The target is a DUF6221 family protein from Streptomyces.

Target sequence: MTDIADFLRARYTEDRARVGQWHDLECDIHEHLGGDLAGAIAAAEMLSAVPGAVCSCGGPESVLADLDAKERIVNDFAEASRCWDPDPETWYEVADGCAAALHRALRLLAVPFAAHPDYDARWRP

Starting nanobody, numbered sequentially along the chain: QVQLVESGGGLVQPRGSLRLSCAASGFTEPPYLMSWYRQAPGKEREMVSTIVLFFGPTNYSDSVKGRFTISRDNAKNTVYLHMNSLKPEDTAVYYCNARTESERPWGQGTQVTVSS

Computed backbone of the complex, before any changes:
């Protein structure tokens, strides 16, 4: 089990839990709230309960789409069966090329998290 | 300095078992793949087993499938070769190899002898 793939999955899970925080400061929700904390809480709860009520900024949807793509890179590419499916004559050339490319991609994806305490400085590309 | 240190070799009876270890140290960049090779006297070095370290896919030569298992210790950059149902034809020097983006170091080898 690789540490870098597990590290990235954990970071993306954390980012996914905070996706609602990535609205534009001037979006309809924030302008409606007007700095009133009690009103802000009520409006957020009301938004979830009102059919058709959406934030105009599109921030959370964009962040979710980005997270989905990154998680696919970690999971699907790492599990690509053709790379790891042995043909004894060519197996290690194919697996070596795939592993090298994926390892570099994962190291690049980990860069935004370089300050995290579980980050391994040797991952730096 | 990059080092691979094999251990666990020795003399064993047929149908016996051994566990080889390969500990990797001194890497400035993490290895992504580690392999066991073996070389019997008068023969070419051949791949025995390989593991992709960051995900865990494994592969084995046909001659050892079902008898040998490669595994890793996530924290220590160490791989193991669990060798069961050993045969005289498994007698060889076993070498560990690692791959990083820039290096492909080899260990010094450990002798496995299966005597009848």
């Amino acid at each position: 089990m690789t540490d870098i793939a597990d590290f990235l999955r954990a970071r993306y899970t954390e980012d996914r839990a905070r996706v609602g925080q990535w609205h534009d400061l001037e979006c309809d929700i924030h302008e409606h709230l007007g700095g009133d904390l009690a009103g802000a809480i009520a409006a957020a709860e009301m938004l979830s309960a009102v059919p058709g009520a959406v934030c105009s900024c599109g921030g959370p949807e964009s962040v979710l789409a980005d997270l989905d793509a990154k998680e696919r890179i970690v999971n699907d590419f790492a599990e690509a069966s053709r790379c790891w499916d042995p043909d004894p004559e060519t197996w290690y050339e194919v697996a070596d090329g795939c592993a090298a490319a994926l390892h570099r991609a994962l190291r690049l994806l980990a860069v935004p998290f370089a300050a995290h305490p579980d980050y391994d400085a040797r991952w730096r590309p | 300095q990059v080092q691979l240190v094999e251990s666990g070799g020795g003399l064993v009876q047929p149908r016996g078992s051994l566990r080889l270890s390969c500990a990797a140290s001194g890497f400035t960049e993490p290895p992504y793949l580690m392999s066991w090779y073996r070389q019997a006297p008068g023969k070419e070095r051949e791949m025995v087993s390989t593991i992709v370290l960051f995900f865990g896919p494994t592969n084995y030569s046909d001659s050892v499938k079902g008898r040998f298992t490669i595994s890793r210790d996530n924290a220590k950059n160490t791989v193991y070769l669990h060798m069961n149902s050993l045969k005289p034809e498994d007698t060889a020097v076993y070498y560990c190899n690692a791959r990083t983006e820039s290096e492909r170091p080899w260990g010094q080898g450990t002798q496995v002898t299966v005597s009848s």

All structures and binding outcomes described here are computer predictions, not measurements.

## Mutant 1: Leu53Arg

Binder Leu53, in CDR2, has no steady contact with the target. With arginine in its place, the modelled interaction gets far weaker and no reliable binding geometry emerges. Lost contacts cannot explain this, though the charge may disturb the loop. The starting design remains the parent sequence.

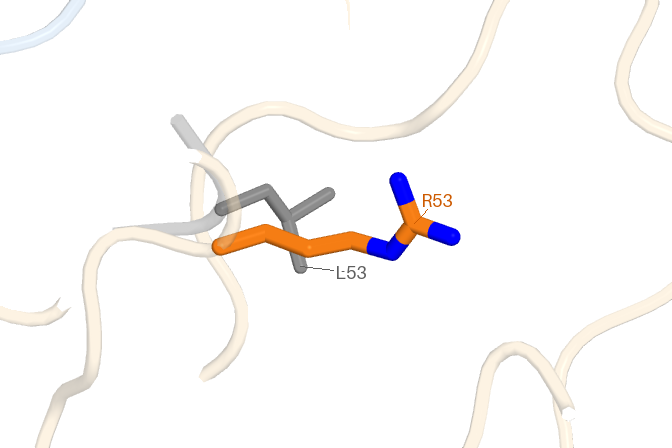
Leu53Arg, with the old side chain gray and the new one orange; target residues, blue in close-ups, are too distant to appear. These views use one predicted model apiece and draw its polar contacts as dashes; the description keeps to bonds found in a majority of the models.

## Mutant 2: Pro57Lys

Lysine replaces CDR2 Pro57, which rests against target Trp84. Predicted affinity is essentially unchanged, and proline stays. Lysine meets the same tryptophan, its methylene groups probably standing in for the proline ring.

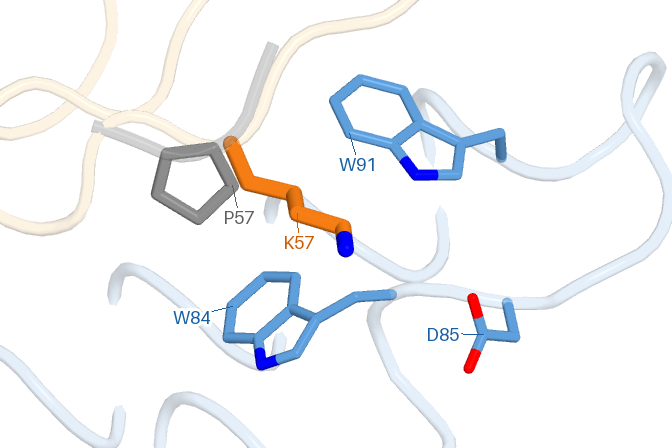
Pro57Lys with target Trp84, Asp85 and Trp91.

## Mutant 3: Phe55Leu

CDR2 Phe55, lying against target Ala78 and Trp84, becomes leucine. The substitution is expected to enhance affinity and enters the parent sequence. Leucine keeps both partners and adds target Phe77 and Leu102, while binder Phe54 reaches target Ile4. A smaller, branched side chain apparently fits this hydrophobic patch better than a flat ring.

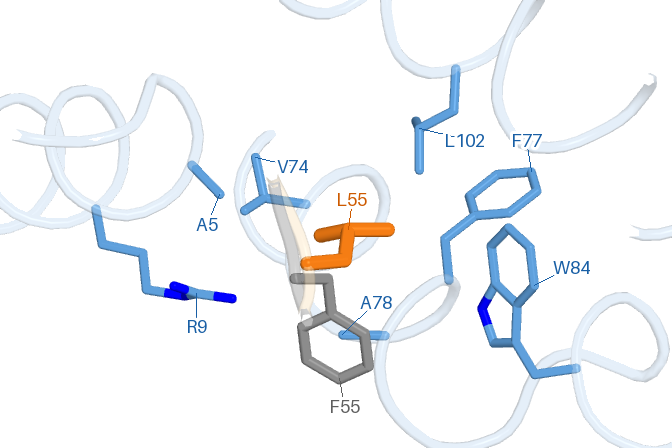
Phe55Leu with target Phe77, Ala78, Trp84 and Leu102.

## Mutant 4: Thr28Glu, Tyr32Ile, Leu33Phe

In CDR1, Thr28 grazes target Arg122, Leu33 touches target Asp96, and Tyr32 hydrogen-bonds to that aspartate while covering target Ala99, Ala100 and His103. Replacing all three brings a large predicted loss, leaving no dependable pose. Removal of the tyrosine ring and hydroxyl is a plausible cause, but no substitution is tested alone.

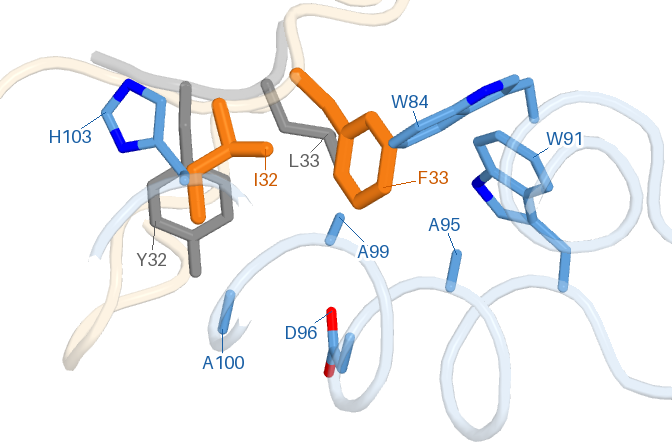
Tyr32Ile and Leu33Phe with target Asp96, Ala99, Ala100 and His103.

## Mutant 5: Glu29Ser

CDR1 Glu29 pairs with target Arg107 in the starting design but only brushes target Arg122 in the parent sequence. Changing it to serine is expected to reduce affinity. Serine makes no steady contact, although binder Tyr32 gains packing against target Asp96. The contacts explain little; longer-range attraction to the arginines may contribute.

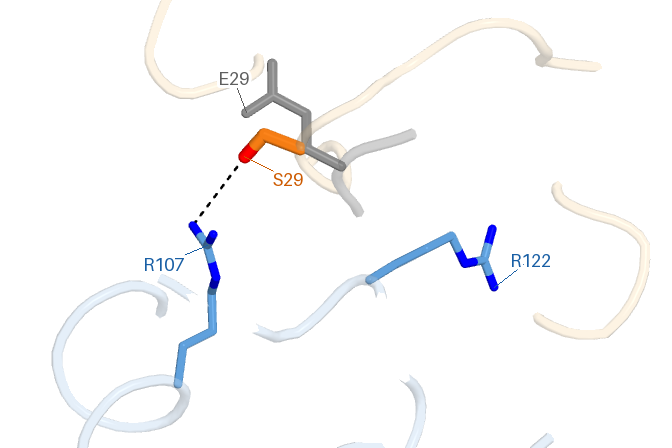
Glu29Ser with target Arg107 and Arg122.

## Mutant 6: Glu101Asp

CDR3 Glu101 forms salt bridges with target Arg104 and Arg107. Shortening it to aspartate leaves the modelled interaction about as strong, and glutamate is retained. Aspartate bridges only to Arg107, suggesting that an acid here need not engage both arginines.

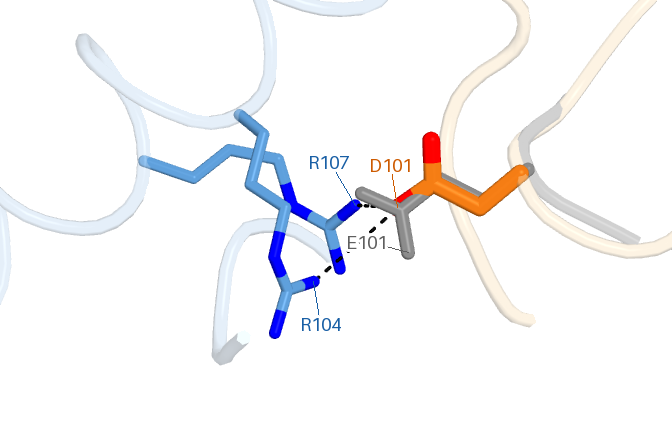
Glu101Asp with target Arg104 and Arg107.

## Mutant 7: Pro57Trp, Asn59Ile, Arg99His

CDR2 Pro57 and Asn59 touch target Trp84 and Trp91, respectively. CDR3 Arg99 lies against target Tyr92 and Asp96, with a hydrogen bond to the first and a salt bridge to the second. With all three replaced, the modelled interaction gets weaker.

Trp57 meets target Phe77, Ala78 and Trp84 and hydrogen-bonds to the Ala78 backbone, Ile59 spans both target tryptophans, and His99 hydrogen-bonds to Asp96. However, the salt bridge disappears and binder Leu55 loses Trp84. Either cost might outweigh the added packing.

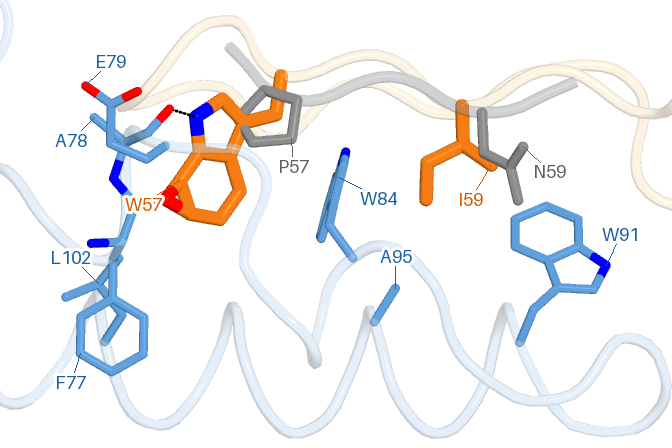
Pro57Trp and Asn59Ile with target Phe77, Ala78, Trp84 and Trp91.

## Mutant 8: Phe54Asp

Aspartate replaces CDR2 Phe54, which nestles among target Ile4, Ala99, Leu102, His103 and Leu106. The predicted loss is large, and the binder cannot be placed with confidence. This mostly nonpolar pocket probably offers little compensation for stripping water from a carboxylate.

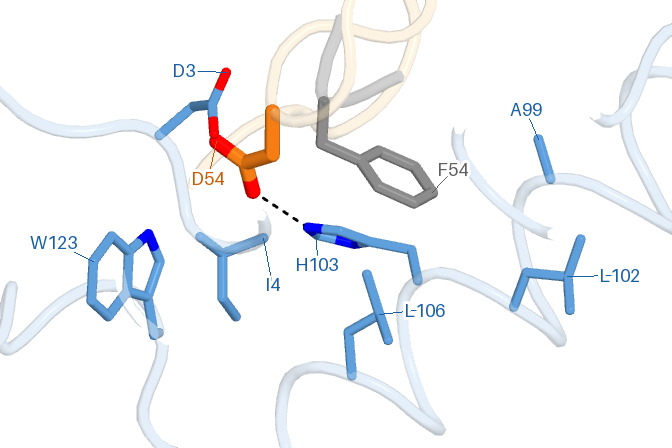
Phe54Asp with target Ile4, Ala99, Leu102, His103 and Leu106.

## Mutant 9: Val52Ile, Pro57Ile, Glu101Asp

In CDR2, Val52 touches target Trp84 and Ala99, and Pro57 shares Trp84. CDR3 Glu101 pairs with target Arg104 and Arg107. Together the substitutions bring no clear predicted change and are not adopted. Each new residue keeps its predecessor's partners, consistent with the conserved hydrophobicity or charge.

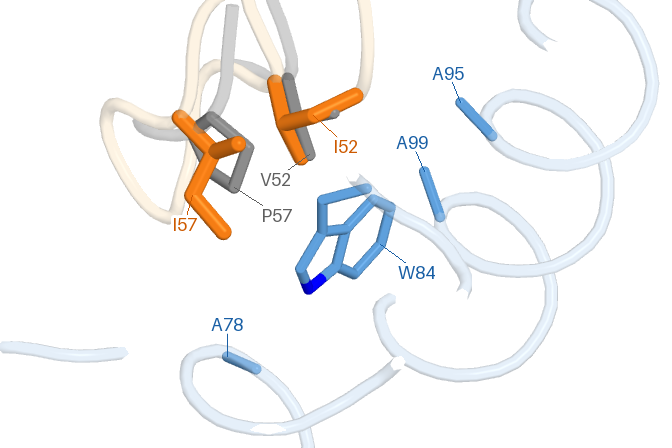
Val52Ile and Pro57Ile with target Ala78, Trp84 and Ala99.

## Mutant 10: Phe54Arg

Binder Phe54, in its pocket beside target Leu102 and Leu106, now becomes arginine. This is expected to reduce affinity sharply, and no trustworthy pose results. Since both charges fare badly, the pocket appears to need a hydrophobic occupant.

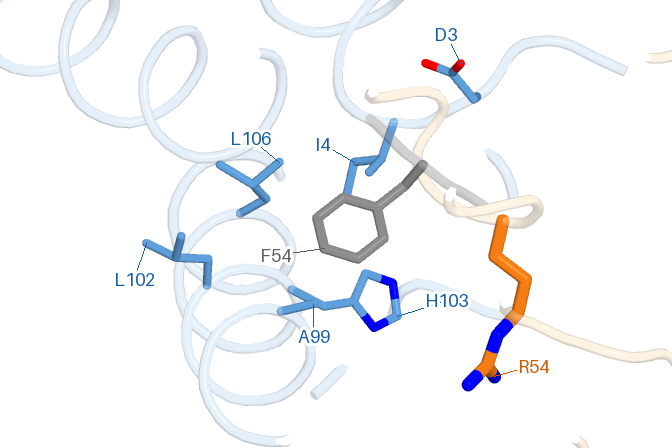
Phe54Arg with target Ile4, Leu102, His103 and Leu106.

## Mutant 11: Leu33Asp

CDR1 Leu33, which sits against target Asp96, is changed to aspartate. The modelled interaction becomes much weaker, with no well-defined complex. Repulsion between neighboring carboxylates, compounded by lost packing, is the likely reason.

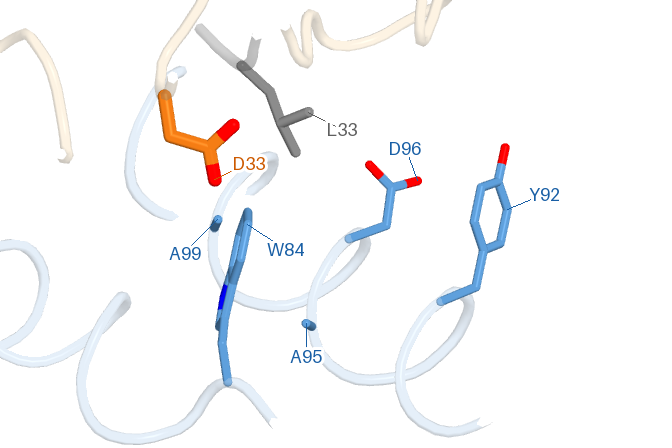
Leu33Asp with target Tyr92, Ala95 and Asp96.

## Mutant 12: Pro30Glu, Glu101Asp

CDR1 Pro30 contacts target His103, Arg122 and Trp123, while CDR3 Glu101 bridges to target Arg104 and Arg107. Predicted affinity holds level in this double mutant, so the parent sequence stands.

Glu30 hydrogen-bonds to His103 and Trp123, and its backbone bonds to that of Arg122. However, its charge approaches target Asp120, and Asp101 keeps only the Arg104 bridge. These benefits and costs may cancel.

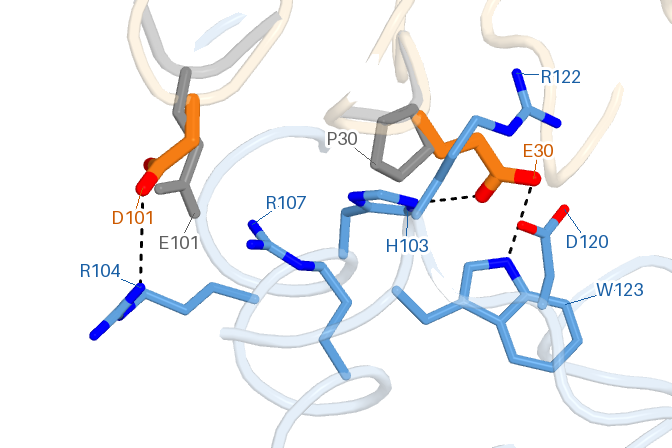
Pro30Glu and Glu101Asp with target His103, Arg104, Arg107, Asp120, Arg122 and Trp123.

## Mutant 13: Thr28Leu, Leu55Arg

CDR1 Thr28 scarcely reaches target Arg122, whereas CDR2 Leu55 sits among target Phe77, Ala78, Trp84 and Leu102. A large predicted loss follows their replacement, and the binding mode becomes uncertain. Charge in the hydrophobic patch is the likelier cause, although Thr28Leu cannot be excluded.

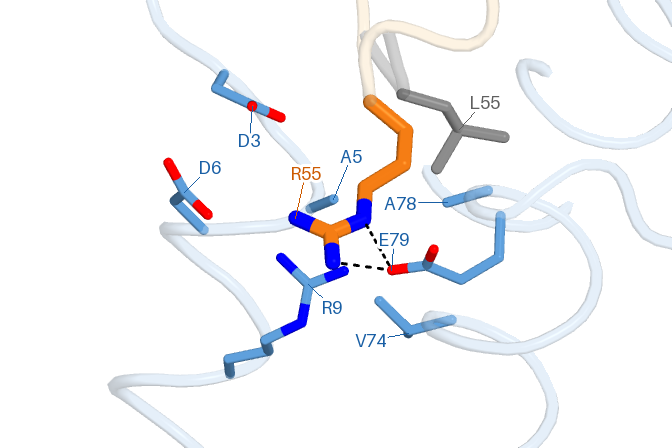
Leu55Arg with target Ala5, Arg9, Val74 and Ala78.

## Mutant 14: Pro30Ala, Leu33Met, Pro57Ile

In CDR1, Pro30 touches target His103, Arg122 and Trp123, and Leu33 touches target Asp96. CDR2 Pro57 meets target Trp84. The modelled interaction gets stronger with these substitutions, and all three join the parent sequence.

Ala30 retains only Arg122 but forms a backbone-to-backbone hydrogen bond with it, plausibly through the amide hydrogen that proline lacks. Met33 adds target Ala95, Ile57 adds target Ala78, and binder Tyr32 settles against Asp96. Pro57Ile was part of a neutral combination earlier, which hints at the CDR1 changes without isolating either.

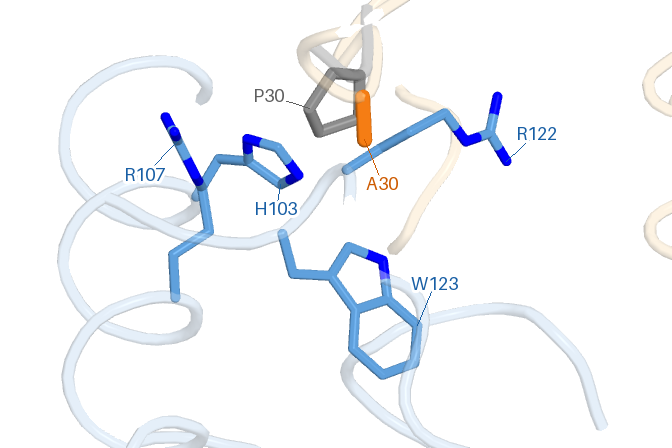
Pro30Ala with target His103, Arg122 and Trp123.

## Mutant 15: Val52Trp, Arg99Gly

CDR2 Val52 contacts target Trp84 and Ala99, and CDR3 Arg99 forms a salt bridge with target Asp96. This pair of substitutions is expected to reduce affinity greatly. Trp52 trades Trp84 for target Trp91, Ala95 and Asp96 while keeping Ala99, which binder Phe54 loses. Gly99 has no steady partner. Crowding, the missing salt bridge or both could be responsible.

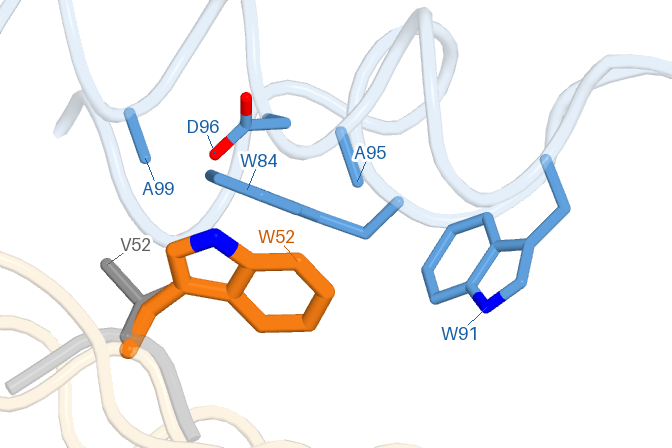
Val52Trp with target Trp84, Trp91, Ala95, Asp96 and Ala99.

## Mutant 16: Met34Ala, Val52Ile

CDR1 Met34 makes no lasting target contact, and CDR2 Val52 lies against target Trp84 and Ala99. The mutant shows neither a predicted gain nor a loss and is set aside. Ala34 also stays clear of the target and Ile52 keeps valine's partners, so an extra methyl group seems tolerable at position 52.

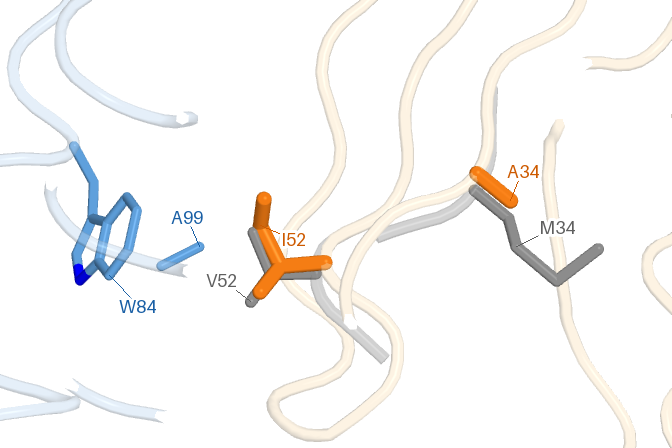
Val52Ile and Met34Ala with target Trp84 and Ala99.

## Mutant 17: Glu29Ser, Val52Ile

Binder Glu29 lightly touches target Arg122, and binder Val52 contacts target Trp84 and Ala99. Substituting both makes little difference to the modelled interaction, and neither change is kept. The new residues have the same partners, though packing lapses between binder Tyr32 and target Asp96, and between binder Ile57 and target Ala78. Glu29Ser alone gave a predicted loss earlier, so its effect apparently depends on the surrounding sequence.

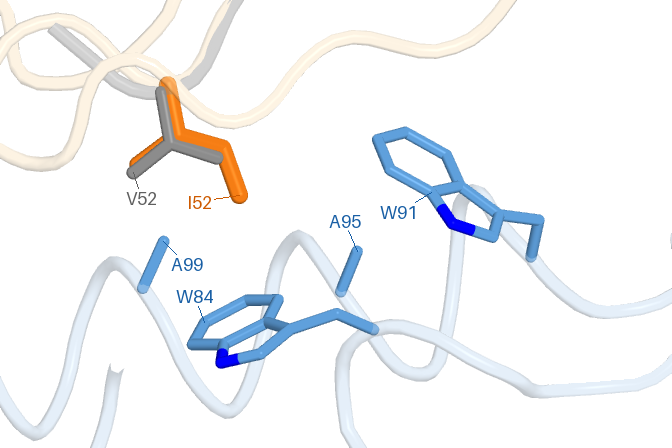
Val52Ile with target Trp84, Trp91, Ala95 and Ala99.

## Mutant 18: Ala30Asp, Arg104Ser

CDR1 Ala30 holds target Arg122 through packing and a backbone hydrogen bond. The binder's own Arg104, in CDR3, forms a salt bridge with target Asp96. Replacing both yields a predicted gain, and this mutant becomes the parent sequence.

Asp30 keeps the backbone bond, adds a salt bridge to Arg122 and hydrogen-bonds to target His103 and Trp123. Ser104 has no steady partner. Binder Phe54 loses target Ile4, and binder Arg99 loses packing against Asp96 but keeps its salt bridge. The network around Asp30 plausibly outweighs these losses, although the substitutions are not tested separately.

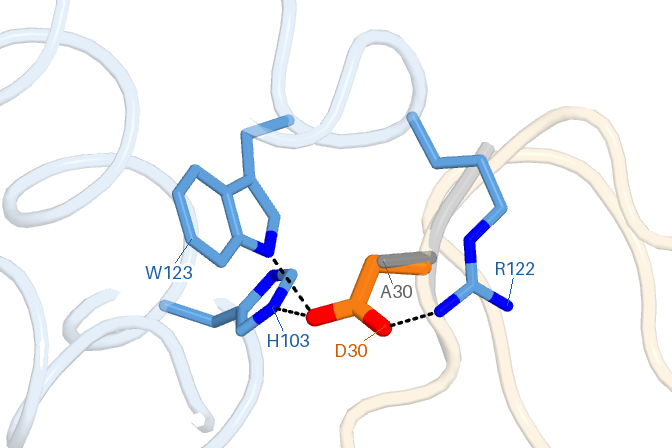
Ala30Asp with target His103, Arg122 and Trp123.

## The resulting design

Mutant 18 is the best design overall, with a modelled interaction far stronger than at the start. It carries Pro30Asp, Leu33Met, Phe55Leu, Pro57Ile and Arg104Ser.

Final sequence: QVQLVESGGGLVQPRGSLRLSCAASGFTEDPYMMSWYRQAPGKEREMVSTIVLFLGITNYSDSVKGRFTISRDNAKNTVYLHMNSLKPEDTAVYYCNARTESESPWGQGTQVTVSS

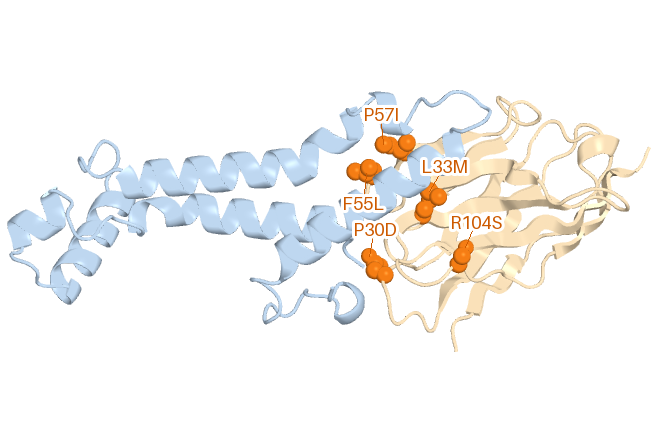
The final complex, with the target pale blue, the binder pale orange and side chains that differ from the start as orange spheres.

The predictions favor a hydrophobic CDR2: Phe54 in the pocket by target Leu102 and Leu106, leucine over phenylalanine at 55, and moderately sized side chains such as valine at 52 and isoleucine at 57. Binder Thr50 and Asn59 rest against target Trp91.

Around this core, they favor complementary polar groups. Binder Asp30 engages target His103, Arg122 and Trp123, and either acid at binder position 101 suits target Arg104 and Arg107. Target Asp96 is served by binder Tyr32 and Arg99, with methionine or leucine alongside at 33.

The predictions argue against charge at binder position 54, arginine at 53 and aspartate at 33. Less certainly, because the evidence comes from combined substitutions, they also disfavor arginine at 55, tryptophan at 52 or 57, and removal of binder Tyr32 or Arg99.